A leucine in a surface loop sat at the heart of this site on an ArsR family transcriptional regulator from Methanobrevibacter. The binder was a nanobody, and numbering runs sequentially along each chain. All structures and outcomes were computed, and none was checked by experiment.

Target: MISLIMKSNFSIMENKYIDEIGFVKISEQRQKIMKDLKDKLKIPTEIAKSTNMSVSEVSRSLRTLKDKKLVICLNEDKRVGRVYTLTEKGKEVLKYIE

Starting nanobody: QVQLQESGGGLVQAGGSLRLSCAASGNTSSIYVTGWYRQAPGKEREFVAGILGSSTYLADSVKGRFTISRDNAKNTVYLQMNSLKPEDTAVYYCAAFDTFSMASYWGQGTQVTVSS

The predicted pose of the binder on its target:
């Protein structure tokens, strides 16, 4: 039922990801990271370079984005070279960020 | 559901080349990312390469020697392995990630053995 209603009466206030949209909207850092990861595979150092952020800032934001299932990590090894991209949920949320 | 089948493994001398294939079948329209992983005896599985559309990433240990590519018409991802070394000996697995459902799908693996 909800999926049919959402297809026909979609709005930001009725979006099933309303909490995630708010979570991203309050942080320019989260917005920059998500925009940078759209259709790309990147590691934190590459994201930091593209967004002009420190690697620490990027890594902390990626952890919180992953906890919200907005990004996915292809290799969970904590050493080096963790590779990220957006999930489909992340791409959906990004549609509401300007 | 997605099924993955690896092929192209085998025995090769150091310095040689192999091309691995990962053919996907089933409901592949939701597959977002494909990756190659390997596991040598007594070691943990490690990430080798990933592909998302035209975006690729290769682990440092294989950069300059391996490349990853996709043939969308065949639903097949390739790992081209050049300048092979004995330390590349492992079972190679492909994995596909459905980032909508968060499900992951794994092949059964293909053995690569590099003799010195």
């Amino acid at each position: 039922m909800i999926s049919l209603i959402m297809k026909s009466n979609f709005s930001i206030m009725e979006n099933k990801y309303i909490d995630e949209i708010g979570f991203v909207k309050i942080s320019e850092q989260r917005q920059k990271i998500m925009k940078d990861l759209k259709d790309k595979l990147k590691i934190p150092t590459e994201i930091a370079k593209s967004t002009n952020m420190s690697v620490s800032e990027v890594s902390r934001s990626l952890r919180t984005l992953k906890d919200k299932k907005l990004v996915i990590c292809l290799n969970e090894d904590k050493r080096v070279g963790r590779v990220y991209t957006l999930t489909e949920k992340g791409k959906e949320v990004l549609k509401y960020i300007e | 559901q997605v099924q993955l089948q690896e092929s192209g493994g085998g025995l090769v001398q150091a310095g040689g080349s192999l091309r691995l294939s990962c053919a996907a079948s089933g409901n592949t329209s939701s597959i977002y990312v494909t990756g190659w992983y390997r596991q040598a005896p007594g070691k943990e599985r490690e990430f080798v390469a990933g592909i998302l559309g035209s975006s690729t990433y290769l682990a440092d240990s294989v950069k300059g020697r391996f490349t990853i590519s996709r043939d969308n018409a065949k639903n097949t991802v390739y790992l081209q392995m050049n300048s092979l070394k004995p330390e590349d000996t492992a079972v190679y697995y492909c994995a596909a990630f459905d980032t909508f459902s968060m499900a992951s799908y794994w092949g059964q693996g293909t053995q690569v053995t590099v003799s010195s």

That leucine, target Leu41, met Leu52, Ser55 and Tyr57 of the binder's CDR2. In CDR3, Phe97 lay against target Ile72 and Leu74, while Thr99 hydrogen-bonded to the backbone of target Glu88. CDR1 and the framework supplied further contacts. All substitutions below were in the binder.

Step 1, I51F/Y57R/F100A, gave a large predicted loss, with no reliable pose. Binder Tyr57 had covered target Leu41, Ile43 and Val83, a nonpolar patch that probably suited arginine poorly. Binder Phe100 had rested on target Glu88, so removing its ring may also have mattered.

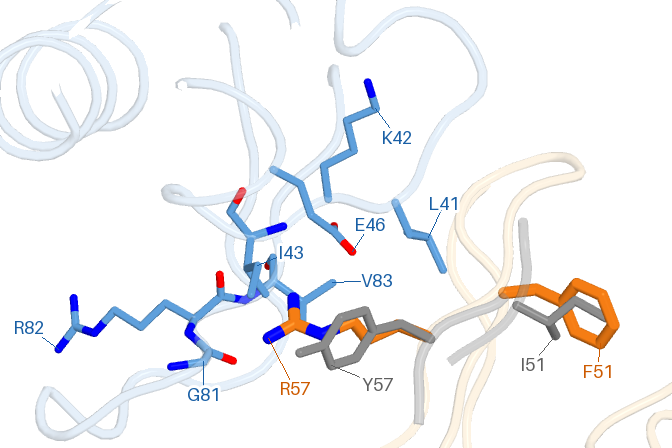
Y57R/I51F overlaid on the earlier pose, with old side chains gray, new ones orange, and target residues including Leu41, Ile43 and Val83 blue. Only one of the repeated predictions is pictured each time, with dashes for its possible hydrogen bonds; a bond that most other predictions lack is treated as absent in the text.

With Y32Q/V33M/L52Y in step 2, predicted affinity decreased sharply. No dependable pose emerged. Binder Val33 had touched target Leu74, and Leu52 had fitted between the target's Leu41 loop and Thr85, so larger replacements may have crowded both spots.

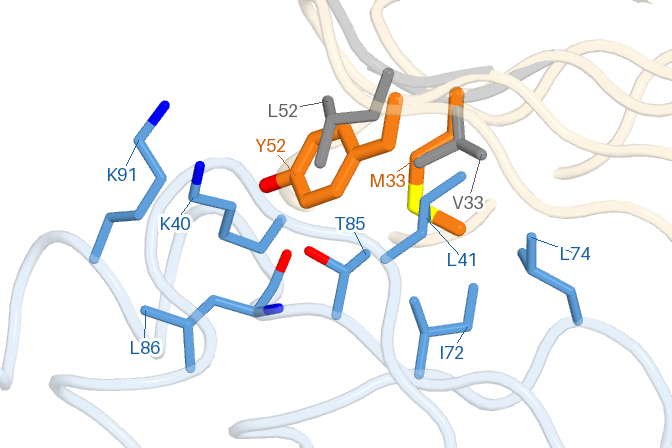
L52Y/V33M overlaid on the earlier pose, near target Leu41, Leu74 and Thr85.

Step 3 tried Y32F/T99N, and the predicted effect was strongly negative. The binder could not be placed confidently. Phenylalanine lacked the hydroxyl with which Tyr32 had presumably bonded to the backbone of target Leu86, and asparagine may have fitted target Ile72 and Thr87 less well than threonine.

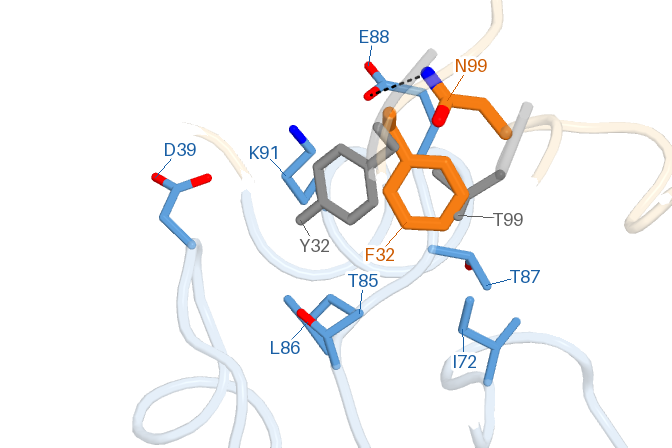
T99N/Y32F beside target Ile72, Leu86, Thr87 and Glu88.

After Y32D/L52F/S55A in step 4, the modelled interface deteriorated. Binder Asp32 traded tyrosine's packing for a like charge near target Glu88, Phe52 lost leucine's contacts with target Lys40 and Thr85, and Ala55 could not hydrogen-bond to the Leu41 backbone as serine had. Any of these could have contributed.

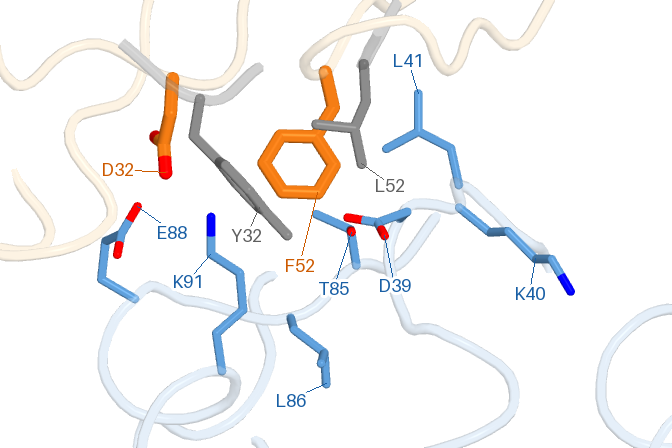
L52F/Y32D with target Asp39, Leu41, Glu88 and Lys91.

Step 5, Y32D/G53K, produced a predicted gain and replaced the start as the running best. Binder Lys53 formed a salt bridge with target Asp39, where glycine had made no lasting contact. That looked like the explanation, since Asp32 again sat near acidic target Glu88, but neither substitution was tested alone.

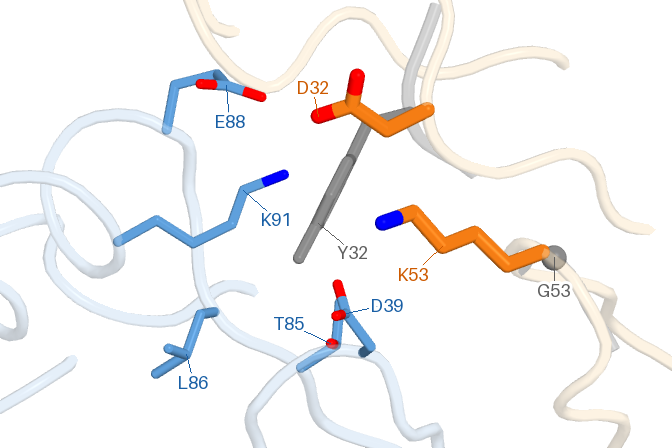
Y32D/G53K with target Asp39 and Glu88.

In step 6, K53G/A103K left predicted affinity essentially unchanged, and the running best kept Lys53. The salt bridge vanished, and binder Lys103 found no steady partner. The bridge therefore seemed dispensable, pointing toward Y32D for the earlier gain, although the contacts did not explain why.

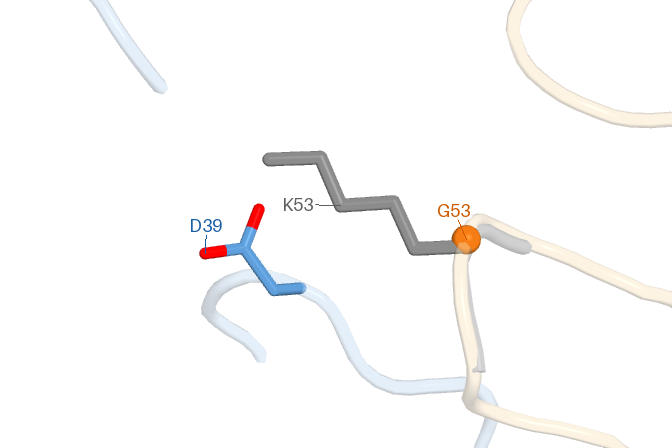
K53G next to target Asp39.

Step 7 introduced L52A/F97I/F100L, and predicted affinity was much lower. In a shifted pose, binder Ala52 kept only target Leu41, and Ile97 scarcely reached target Leu74. Leu100 still met target Glu88, so thinner packing at the other positions seemed the likelier cause.

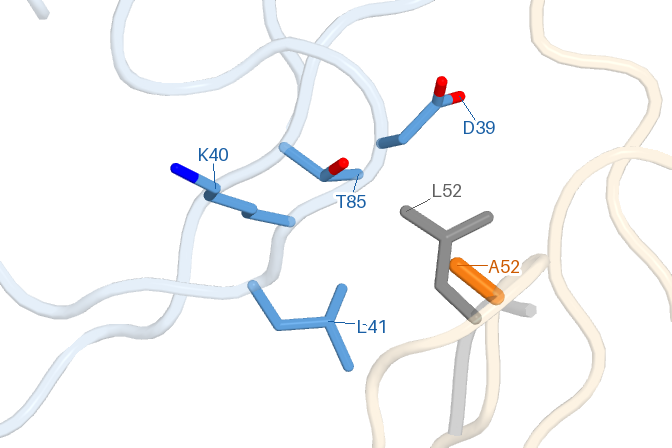
L52A against target Asp39, Lys40, Leu41 and Thr85.

For I51V/S55V/Y57L in step 8, the predicted loss was large. Binder Val55 lost the hydrogen bond to the target's Leu41 backbone, while Leu57 held target Leu41 and Val83 but not Ile43. As in step 4, the missing serine hydroxyl was a plausible cost.

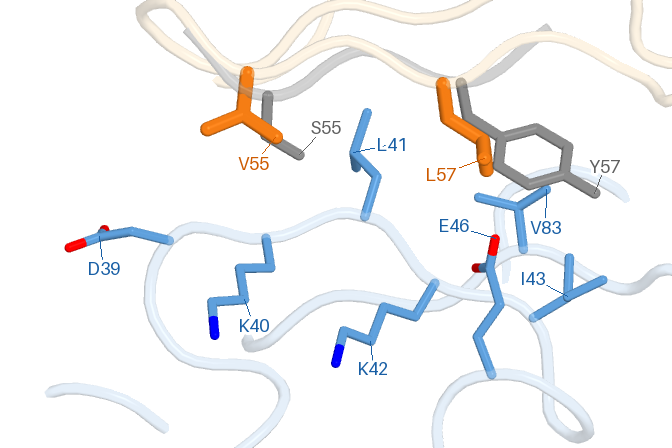
Y57L/S55V around target Lys40, Leu41, Ile43 and Val83.

Step 9 made L52N/S55Y/Y57T, and the modelled interface deteriorated severely. The pose moved, none of the new side chains held a contact, and binder Lys53 left target Asp39. Polar replacements for hydrophobic packing, plus bulk at position 55, probably spoiled the fit around Leu41.

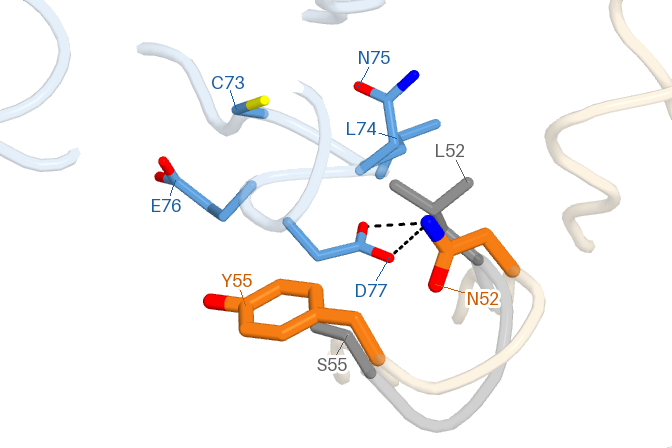
L52N/S55Y near target Leu74, Asn75 and Glu76, with the old binder overlaid on the new pose.

L52Y/F97I, in step 10, had a strongly negative predicted effect. Without a trustworthy pose, the reason was uncertain. Tyrosine may have been too large beside target Leu41, and isoleucine too short to replace the ring on target Leu74.

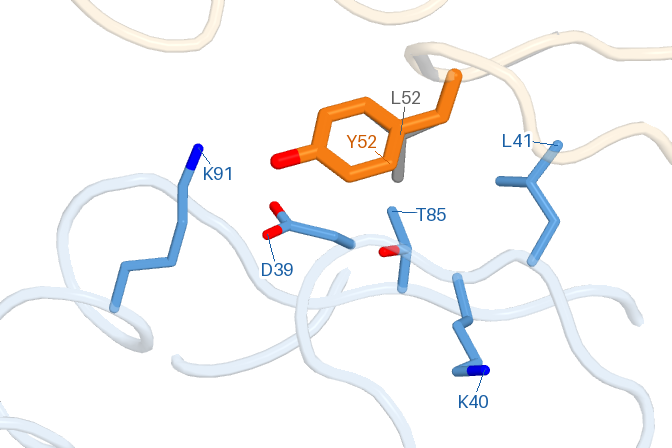
L52Y overlaid on the earlier pose, beside target Asp39, Leu41 and Thr85.

Step 11 combined L52Y/T56E/T99A, and predicted affinity decreased steeply. The binder docked differently, with Tyr52 now against target Leu74 and hydrogen-bonded to target Asp77. Binder Ala99 lost threonine's hold on the Glu88 backbone, and Glu56 had no stable contact. The new interactions evidently did not compensate.

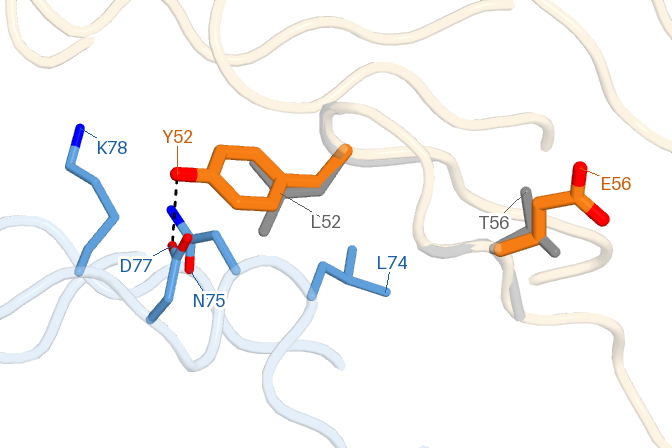
L52Y/T56E near target Leu74, Asp77 and Lys78, with the old binder overlaid on the new pose.

In step 12, L52A/F97I brought a large predicted loss. The binder slid, putting Ala52 on target Leu74 and Ile97 on target Val83. This echoed step 7 and showed that the pair was damaging even with binder Phe100 intact.

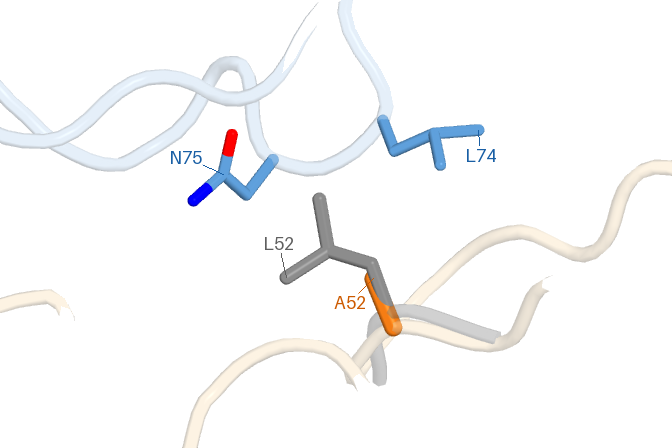
L52A near target Leu74 and Asn75, with the old binder overlaid on the new pose.

With L52A/S54E/Y57L in step 13, predicted affinity increased, giving a new running best. Binder Ala52 touched target Lys40 and Leu41, and Leu57 lay against target Leu41, Lys42 and Val83. Binder Glu54 gained a backbone-to-backbone hydrogen bond with target Asp39 despite their like charges, while the Lys53 salt bridge disappeared.

A closer backbone fit may have outweighed the charges, though no substitution was isolated. Ala52 and Leu57 were acceptable here, which shifted suspicion toward F97I in steps 7 and 12, and toward S55V or I51V in step 8.

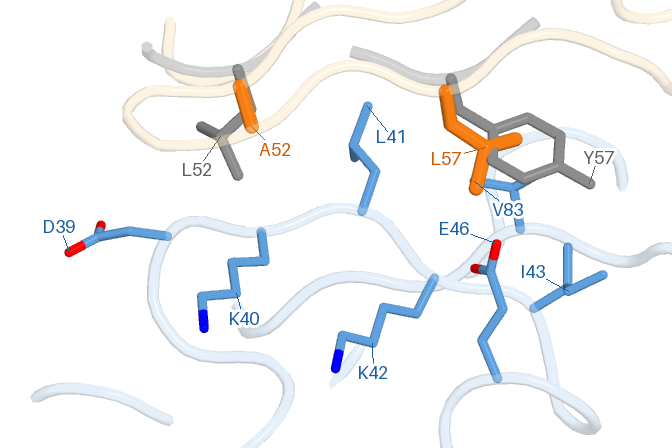
Y57L/L52A with target Lys40, Leu41, Lys42 and Val83.

Step 14, V33P/G50A/M102F, had a negative predicted effect. Binder Pro33 added contacts with target Leu74 and Thr85, but Phe102 exchanged target Ile72 for Lys69. Binder Ala52 also left target Lys40, and Lys53 approached the like-charged target Lys91, possibly offsetting the added packing.

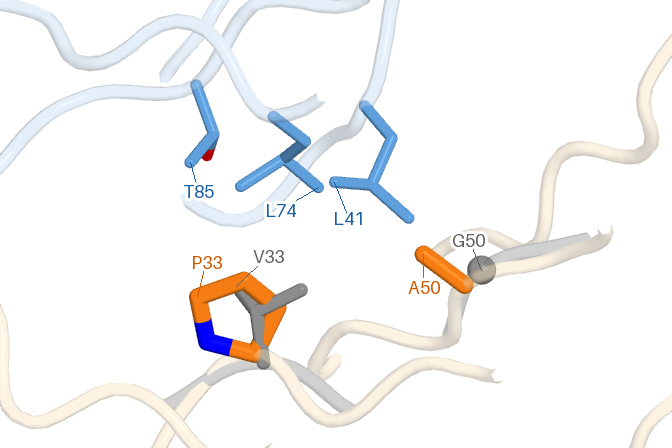
V33P/G50A facing target Leu41, Leu74 and Thr85.

After D32L/F97V/T99A in step 15, predicted affinity was far lower, and no pose was convincing. Any benefit from removing the charge near target Glu88 was probably outweighed by losing the ring on target Leu74 and the threonine hydroxyl at the Glu88 backbone.

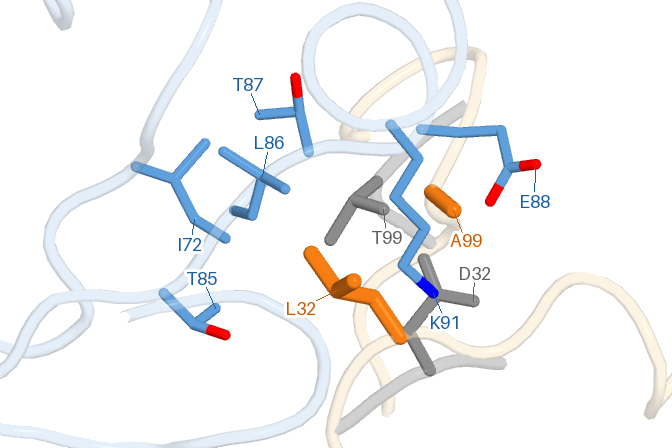
T99A/D32L beside target Ile72, Thr87 and Glu88.

Step 16 tried I51F/F97Y, for a predicted loss. Binder Tyr97 reached both Ile72 and Leu74 on the target, while Phe51 only grazed Leu41. However, binder Val33 and Ala52 let go of target Leu41 and Lys40 respectively, suggesting a looser hold on that loop.

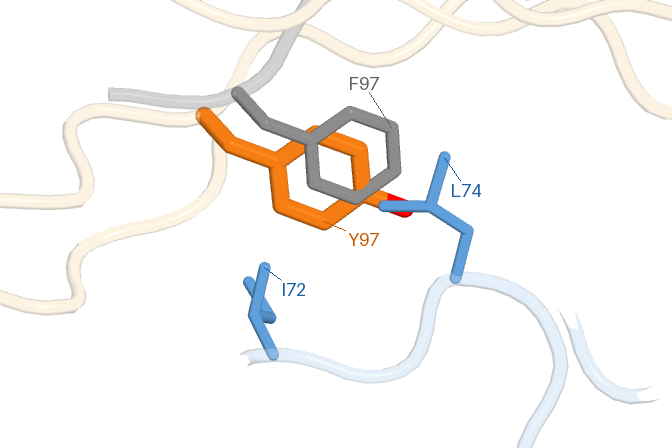
F97Y against target Ile72 and Leu74.

With I51M/K53Y/E54Y in step 17, the modelled interface deteriorated. Binder Met51 stayed marginal and Tyr53 still touched target Asp39, but Tyr54 lost the backbone hydrogen bond there. Side chains can influence such bonds through loop shape, which may have happened here.

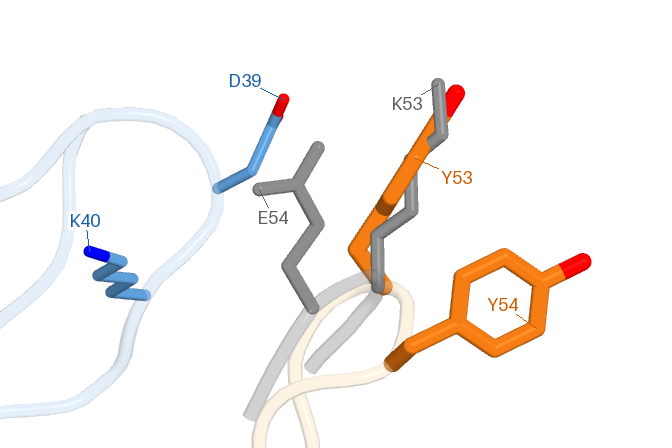
E54Y/K53Y near target Asp39 and Lys40.

The overall best came from step 13 and carried Y32D/L52A/G53K/S54E/Y57L. Its predicted affinity was far higher than the starting design's, and its interface was modelled with confidence.

Final nanobody: QVQLQESGGGLVQAGGSLRLSCAASGNTSSIDVTGWYRQAPGKEREFVAGIAKESTLLADSVKGRFTISRDNAKNTVYLQMNSLKPEDTAVYYCAAFDTFSMASYWGQGTQVTVSS

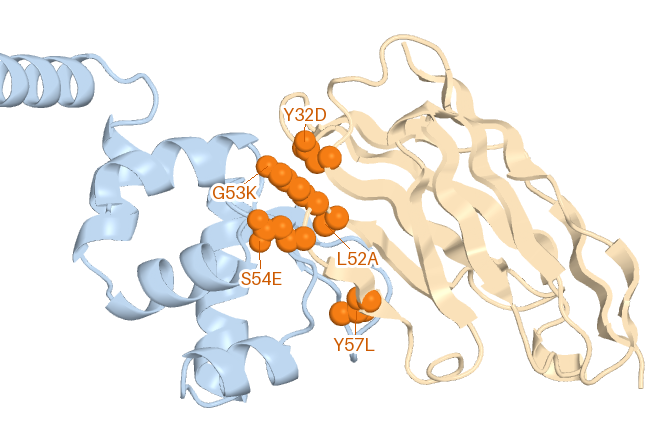
The final complex, with the target pale blue, the binder pale orange and side chains that differ from the start as orange spheres.

The predictions favored a compact CDR2 fitted to the target's Leu41 loop. That meant alanine or leucine at binder position 52, leucine or tyrosine at 57, and hydrogen bonds to the target backbone from Ser55 and the main chain of Glu54. They also favored keeping binder Phe97 on target Leu74 and Thr99 at the Glu88 backbone. Framework Tyr37 and Phe47 contacted the target too, but were never varied.

Charge pairing was a weak guide, since the salt bridge from binder Lys53 appeared optional and Asp32 was accepted beside an acidic target residue. Designs fared worse in the predictions with aromatics at 52, arginine or threonine at 57, beta-branched residues at 97, or any tested replacement of Ser55 or Thr99. Because substitutions always came in groups, each of these preferences remained an inference.